# Replacing residues in a minibinder against a CheW-like protein

The target was a bacterial CheW-like domain-containing protein.

Target sequence: MPTPFAHLKSLETLALKQSVGLPQREEIAQYWTALAYRIGDETFVSPLEQVIEVLPVPEMIRLPLAQPWVLGVISRRGELTPVYDFMGLLGRGNVAVDGRARLIVARLGSWSLALLVSESLGLRHFQVDARRAFEEPATELKECVMEEVVEPWRSWKILDLQRLLHGEAVLAVSALA

Starting binder: MSNEEIIERTFSKEKLEIIRRIAKRFGISEEILKEALEALAQLVKDHGLEKVKNPEQLLFTLIQARLPGDNPKIFFARQ

A model of the two together, with the target as the first chain:
Amino acid sequence: MPTPFAHLKSLETLALKQSVGLPQREEIAQYWTALAYRIGDETFVSPLEQVIEVLPVPEMIRLPLAQPWVLGVISRRGELTPVYDFMGLLGRGNVAVDGRARLIVARLGSWSLALLVSESLGLRHFQVDARRAFEEPATELKECVMEEVVEPWRSWKILDLQRLLHGEAVLAVSALA
Amino acid sequence: MSNEEIIERTFSKEKLEIIRRIAKRFGISEEILKEALEALAQLVKDHGLEKVKNPEQLLFTLIQARLPGDNPKIFFARQ
């Protein structure tokens, strides 16, 4: 009588033969996952891989003489992380800090920073081919909002968090690190 | 430990010189840069050097916080 191991090997062989006949990965719809969030009256999505985490707004280490949009510093996972009002950064006022407000912690090259937003709207999954070029009429973050993802009843502006920082000065200092 | 010693432990002398050149290029006064460096040293004193894992970013934030009134967001991508 064949042992259970002989039967398992037969099943493995059959599975491998079936996998050889499967369609190539190119035939599978490719999805793109993004974090959706609200800044004032506007909604954006950002690639999830650019987001380290989303946090409730903690107590902040405030900086004296700070501009209104430079909120301070937080201690996060043993690291001091700067906090900016994302609405103020976009030139659109200041986030009203209520129970819906969140910090989006973003990775920008070797840097990380926290961005105060009005609300996190959770993860969304879009087909990659639903993306198209978009020209943002607001001028403050033109380089960061160059695409949208289009759905039948709405579109979503894609904000590329990795394009937030002026690269010339930051790259020169960071390259020496 | 003096502020000068903390700053030198946080940045090499070579990196400090590059930072001064970048600050000058963006029109940041030596006074604002000095104040931002001293504020960074105070953060190190208060929280420990180990928590300052990206000192260049903190320095740029401290500089940005001290820029006068309607200054542009000089370290952020804008048109």
């Amino acid at each position: 009588m064949p042992t259970p191991f002989a039967h398992l090997k037969s099943l493995e062989t059959l599975a491998l033969k079936q996998s050889v006949g499967l369609p190539q990965r190119e035939e599978i719809a490719q999805y793109w996952t993004a974090l959706a969030y609200r800044i004032g009256d506007e909604t954006f999505v950002s690639p999830l891989e650019q987001v380290i985490e989303v946090l409730p707004v903690p107590e902040m280490i405030r900086l004296p003489l700070a501009q209104p949009w430079v909120l301070g510093v937080i201690s996060r996972r043993g690291e001091l992380t700067p906090v900016y009002d994302f609405m103020g950064l976009l030139g659109r006022g200041n986030v009203a800090v209520d129970g819906r407000a969140r910090l989006i912690v973003a990775r920008l090259g070797s840097w990380s920073l926290a961005l105060l937003v009005s609300e996190s709207l959770g993860l969304r999954h879009f087909q990659v081919d639903a993306r198209r070029a978009f020209e943002e009429p607001a001028t403050e973050l033109k380089e960061c909002v160059m695409e949208e993802v289009v759905e039948p009843w709405r579109s979503w502006k894609i904000l590329d968090l990795q394009r937030l920082l002026h690269g010339e000065a930051v790259l020169a200092v960071s390259a020496l690190a | 430990m003096s502020n000068e010693e903390i700053i030198e432990r946080t940045f090499s002398k070579e990196k400090l010189e590059i930072i001064r050149r970048i600050a000058k290029r963006f029109g940041i006064s030596e006074e604002i840069l000095k104040e931002a460096l001293e504020a960074l040293a105070q953060l190190v004193k208060d929280h420990g050097l180990e928590k300052v894992k990206n000192p260049e970013q903190l320095l740029f934030t401290l500089i940005q916080a001290r820029l006068p009134g309607d200054n542009p967001k000089i370290f952020f991508a804008r048109q």

All structures and outcomes here were computed from predicted interfaces rather than measured.

## Lys51Glu, Leu62Tyr, Gly69Phe and Phe76Tyr

Binder Phe76 nestled against target Trp69, Tyr84, Leu89 and Leu165. Lys51 hydrogen-bonded to target Ser75, Leu62 met target Leu63, and Gly69 made little contact.

The variant was far inferior to the starting design by the score. Tyr76 left the hydrophobic cluster to bond with the backbone of target Glu140. That departure may have been costly, although four simultaneous replacements cannot be separated.

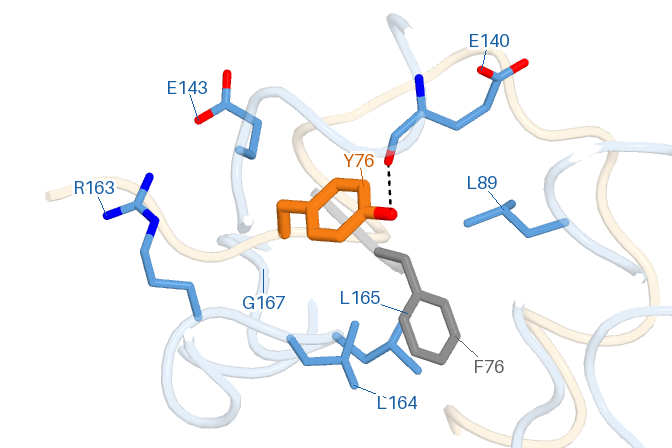
Phe76Tyr, with the old side chain gray, the new orange, and target residues including Leu89, Glu140 and Leu165 blue. Each close-up shows one of several predicted models, with close polar atoms joined by dashes; the text goes by what most predictions agree on, which may be fewer bonds.

## Arg25Glu, Phe60Leu, Lys73Glu and Phe75Leu

In the incumbent, still the starting design, Arg25 formed a salt bridge with target Glu168. Phe60 touched target Trp111, Val170 and Val173, Lys73 lay against target Trp69 and Leu89, and Phe75 bonded to the target backbone.

A predicted loss followed. Leu60 preserved its predecessor's contacts, but both glutamates lost theirs, perhaps repelled by target Glu168.

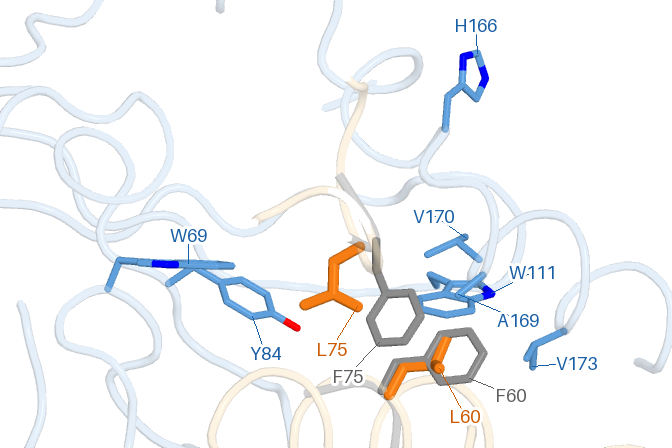
Phe60Leu and Phe75Leu with target Tyr84, Trp111 and Val170.

## Glu50Lys, Phe60His, Ala65Met and Ile74Val

Binder Ala65 sat against target Ala66 and Val70, and Phe60 covered hydrophobic surface. Glu50 and Ile74 only grazed the target.

These replacements were predicted to be very harmful. The binder shifted, Met65 reaching target Leu63 and His60 leaving the target's valines. Methionine may have needed more room than alanine's site offered.

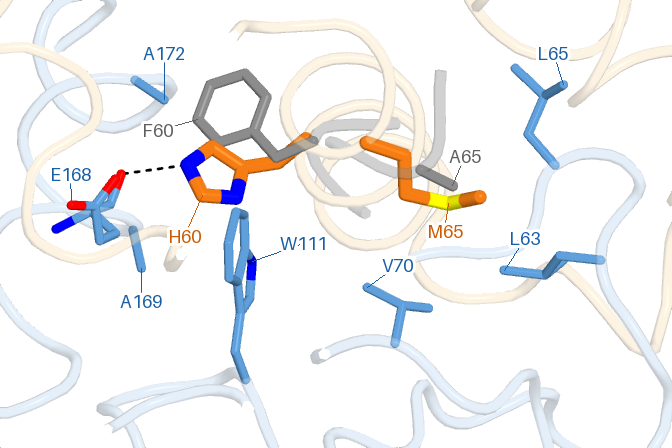
Ala65Met and Phe60His with target Leu63, Val70, Trp111 and Glu168.

## Glu56Gln, Leu58Gly, Leu67Ile and Arg78Glu

On the binder's fourth helix, Glu56 touched target Val173 and Leu58 touched target Pro82. Leu67's backbone bonded to target Gln67, while Arg78 was peripheral.

The predicted loss was large, and the binder could not be placed reliably, leaving no contacts to interpret. Glycine, flexible and lacking a side chain, may have weakened the helix.

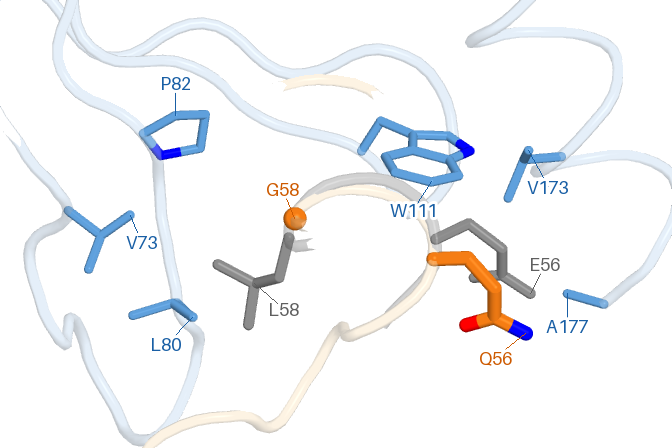
Glu56Gln and Leu58Gly with target Leu80, Pro82 and Val173.

## Arg25Gln, Leu43Trp, Ala65Gly and Phe75Met

Binder Leu43 skimmed target Ile61 and Leu80. Arg25 supplied the salt bridge, Ala65 close packing, and Phe75 a backbone bond to target His166.

By the score, this variant was far inferior. Its placement was uncertain, so crowding by tryptophan or helix loosening by glycine remained conjecture.

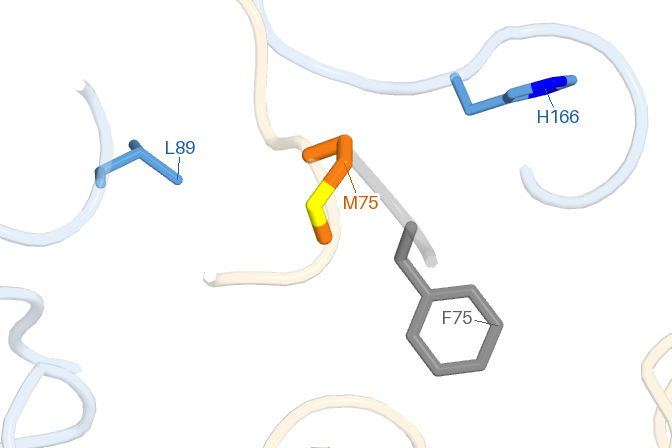
Phe75Met, superimposed on the incumbent's pose, with target Leu89 and His166.

## Ile18Ala, Asn54His, Leu62Ala and Gln64Glu

Binder Ile18, Asn54, Leu62 and Gln64 touched target Leu176, Trp111, Leu63 and Trp69, respectively.

The combination brought a predicted gain and became the incumbent. Ala18 and His54 kept the old contacts, Ala62 nearly released target Leu63, and Glu64 moved onto target Val70 and Tyr84. Less bulk at position 62 may have let the helix settle, but no replacement was tested alone.

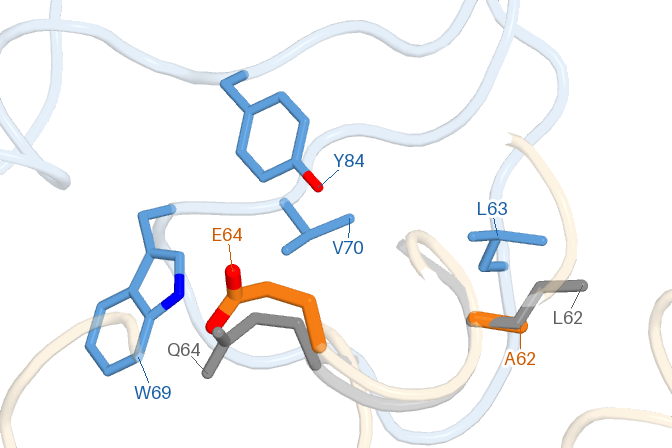
Gln64Glu and Leu62Ala with target Leu63, Trp69, Val70 and Tyr84.

## Arg25Ser, Phe60Met, Ala65Phe and Ala77Gly

Binder Ala65 and Ala77 made backbone bonds to target Gln67 and Leu164, respectively. Phe60 touched target Val173, and Arg25 now hardly reached the target.

The result was a large predicted loss. Met60 and Phe65 found additional hydrophobic partners, but Gly77 lost its bond. A looser tail or crowding at position 65 could have outweighed the extra packing.

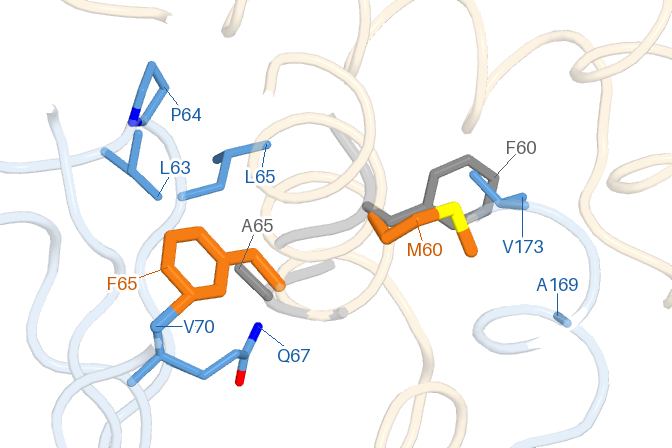
Ala65Phe and Phe60Met with target Leu63, Val70, Ala169 and Val173.

## Ala18Glu, His47Tyr, Lys51Asp and Ala77Pro

Binder Ala18 met target Leu176, and His47 met target Ile61 and Leu80. Lys51 and Ala77 hydrogen-bonded to target Ser75 and Leu164, respectively.

This set was predicted to be harmful. Glu18 and Tyr47 retained their partners, but both of those bonds disappeared, a plausible cause. Aspartate is shorter than lysine, and proline has no backbone hydrogen to donate.

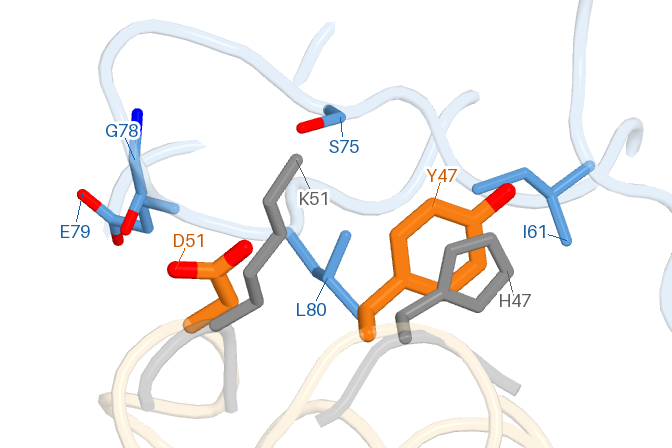
Lys51Asp and His47Tyr with target Ile61, Ser75 and Leu80.

## Ile22Met, Gln57Asn, Phe60Leu and Ile74Tyr

Binder Ile22, Phe60 and Ile74 contacted the target between Ala169 and Leu176. Gln57 lay against target Pro82 and Trp111 and bonded to the Ser112 backbone.

The replacements were predicted to be harmless, but the incumbent stayed. Asn57 reproduced glutamine's contacts, while Leu60 reached target Trp111, Ala169 and Val170, possibly offsetting Tyr74's disengagement.

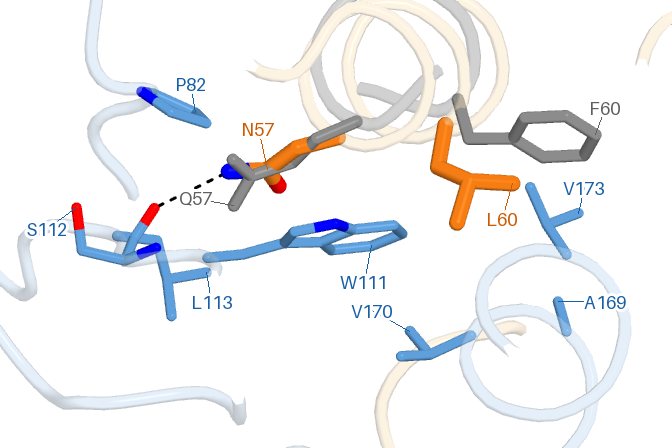
Gln57Asn and Phe60Leu with target Pro82, Trp111, Ser112 and Val170.

## Ala18Ile, Thr61Ala, Ala65Val and Phe76Leu

Binder Thr61 rested on target Pro82 and Tyr84, and Phe76 occupied its hydrophobic cluster. Ala18 touched target Leu176, and Ala65 target Ala66 and Val70.

The variant proved far inferior by the score. Ala61 kept only glancing contacts, Leu76 retained only target Leu164, and Val65 lost target Ala66. Diminished packing around target Tyr84 probably contributed.

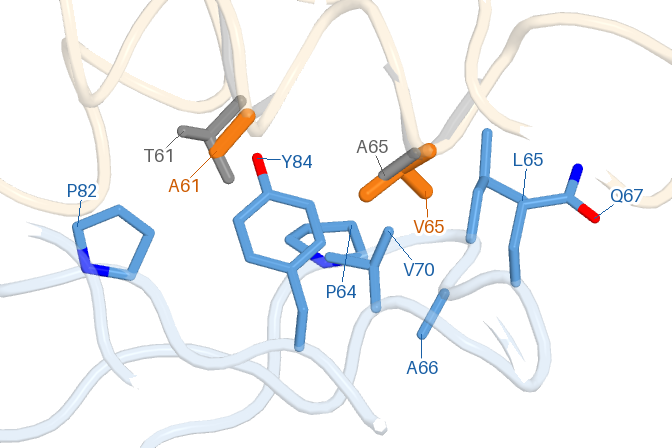
Ala65Val and Thr61Ala with target Ala66, Val70, Pro82 and Tyr84.

## Glu56Lys, Glu64Tyr, Arg66His and Ile74Gln

Binder Glu64 lay against target Val70 and Tyr84, while Glu56, Arg66 and Ile74 touched target Val173, Leu65 and Ala169, respectively.

Together the replacements gave a predicted loss. Tyr64 reached target Trp69, Tyr84 and Leu89, but the binder shifted, and its Gln74 and Phe75 lost packing. The new ring may have displaced the tail.

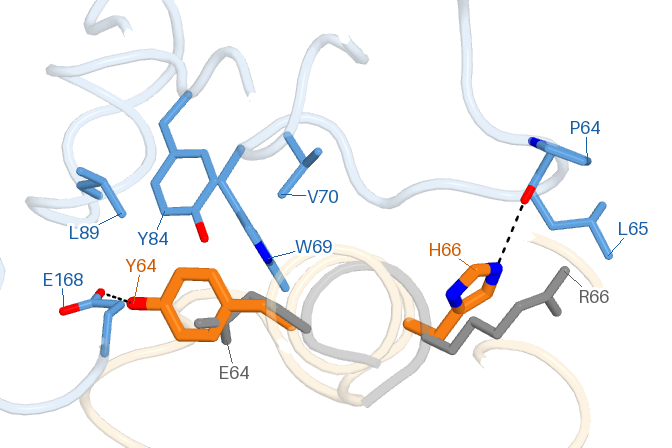
Glu64Tyr and Arg66His with target Leu65, Trp69, Tyr84 and Leu89.

## Ala39Ile, Gln57Leu, Asn71Ala and Ile74Leu

Binder Gln57 held a polar amide beside target Pro82 and Trp111, and Ile74 touched target Ala169. Ala39 and Asn71 made little or no contact.

All four were carried into a new incumbent, as the set was predicted to be helpful. Leu57 exchanged the bond to target Ser112 for contact with Leu113, suggesting that nonpolar packing could compensate here. Ile39 reached target Pro64, and Leu74 added a backbone bond to target Ala169; either could also have helped.

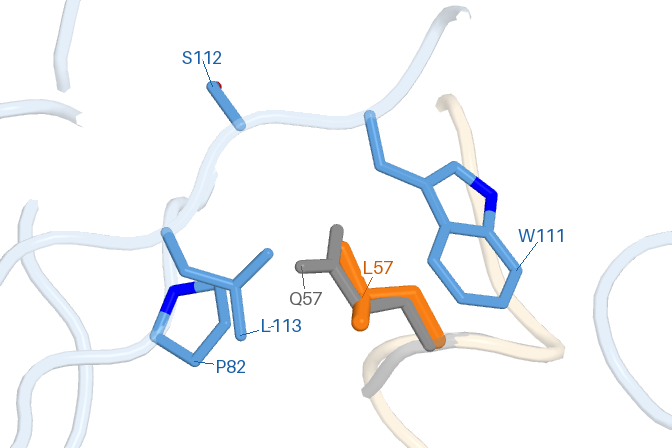
Gln57Leu with target Pro82, Trp111, Ser112 and Leu113.

## Ile22Asp, Phe26Leu, Glu50Thr and Leu57Lys

Binder Ile22 covered target Ala172, Val173 and Leu176, and Phe26 met target Glu168 and Ala169. Leu57 occupied its nonpolar site, while Glu50 was peripheral.

A large predicted loss resulted. Asp22 kept only target Val173, Lys57 kept only target Trp111, and Leu26 almost disengaged. Charged groups, costly to remove from water, probably suited these hydrophobic surfaces poorly.

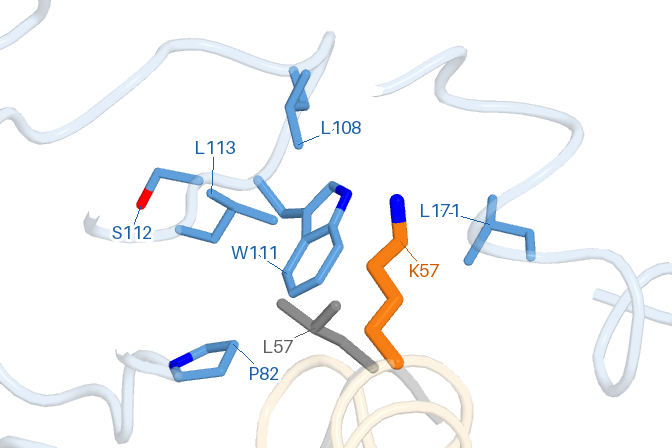
Leu57Lys with target Pro82, Trp111 and Leu113.

## Arg25Val, Lys53Ile, Phe60Trp and Lys73Glu

Binder Lys73 stretched along target Trp69 and Leu89. Lys53 touched target Glu79, Phe60 touched target Val173, and Arg25 brushed target Ala172.

The score rated this variant inferior. Ile53 kept its partner and Trp60 spread onto target Ala169 and Val170, but Glu73 detached and Leu57 lost target Leu113. Those losses may have exceeded any benefit from the larger ring.

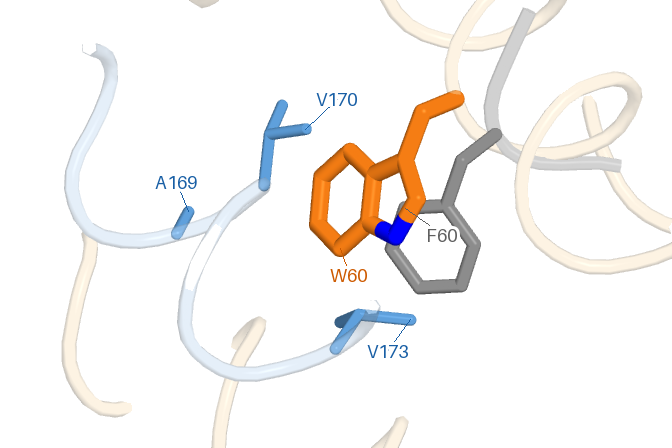
Phe60Trp with target Ala169, Val170 and Val173.

## Lys51Gly, Glu56Arg, Glu64Arg and Ala77Val

Binder Lys51, Glu64 and Ala77 hydrogen-bonded to target Ser75, Gln67 and Leu164, respectively, and Glu56 touched target Leu176.

The combination was predicted to be very harmful. Arg64 formed a salt bridge with target Glu168, but the binder moved and those bonds vanished. The new charge pair apparently could not repay the wider disruption.

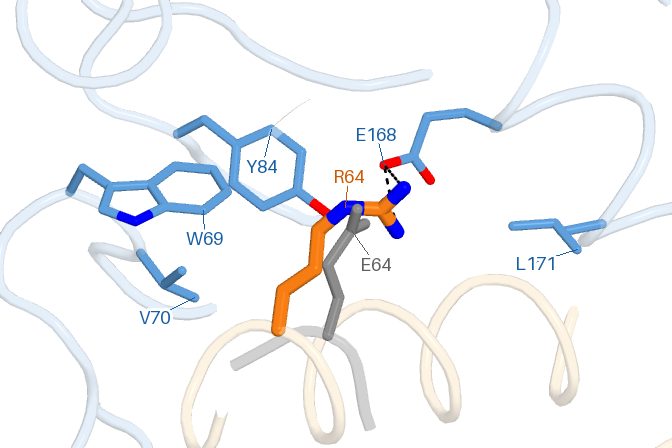
Glu64Arg with target Trp69, Tyr84 and Glu168.

## The final design and what the target favored

The best design combined Ile18Ala, Ala39Ile, Asn54His, Gln57Leu, Leu62Ala, Gln64Glu, Asn71Ala and Ile74Leu. It was far superior to the start by the score, with a confidently predicted interface.

Final binder: MSNEEIIERTFSKEKLEAIRRIAKRFGISEEILKEALEILAQLVKDHGLEKVKHPELLLFTAIEARLPGDAPKLFFARQ

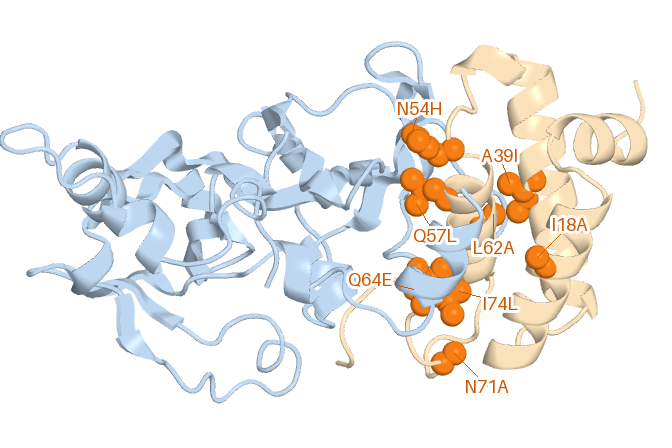
The final complex, with the target pale blue, the binder pale orange and replaced side chains as orange spheres.

Because replacements came in groups, individual preferences remained inferences. The predictions favored hydrophobic binder side chains on the target's nonpolar patches: Ile22 on Val173 and Leu176, Ile39 on Pro64, Leu57 on Pro82, Trp111 and Leu113, and Phe76 among Trp69, Tyr84 and Leu89. Along the binder's fourth helix, they favored phenylalanine or leucine at 60, threonine at 61 to bond with target Tyr84, and compact alanine at 65. They also favored keeping binder Lys51 bonded to target Ser75, Lys73 against target Trp69, and the tail's backbone bonds from positions 74 to 77.

The changes to avoid, by these predictions, were charge at binder positions 22 and 57, glutamate at 73, bulk at 65, glycine in the fourth helix, and replacements that broke the backbone bond at 77.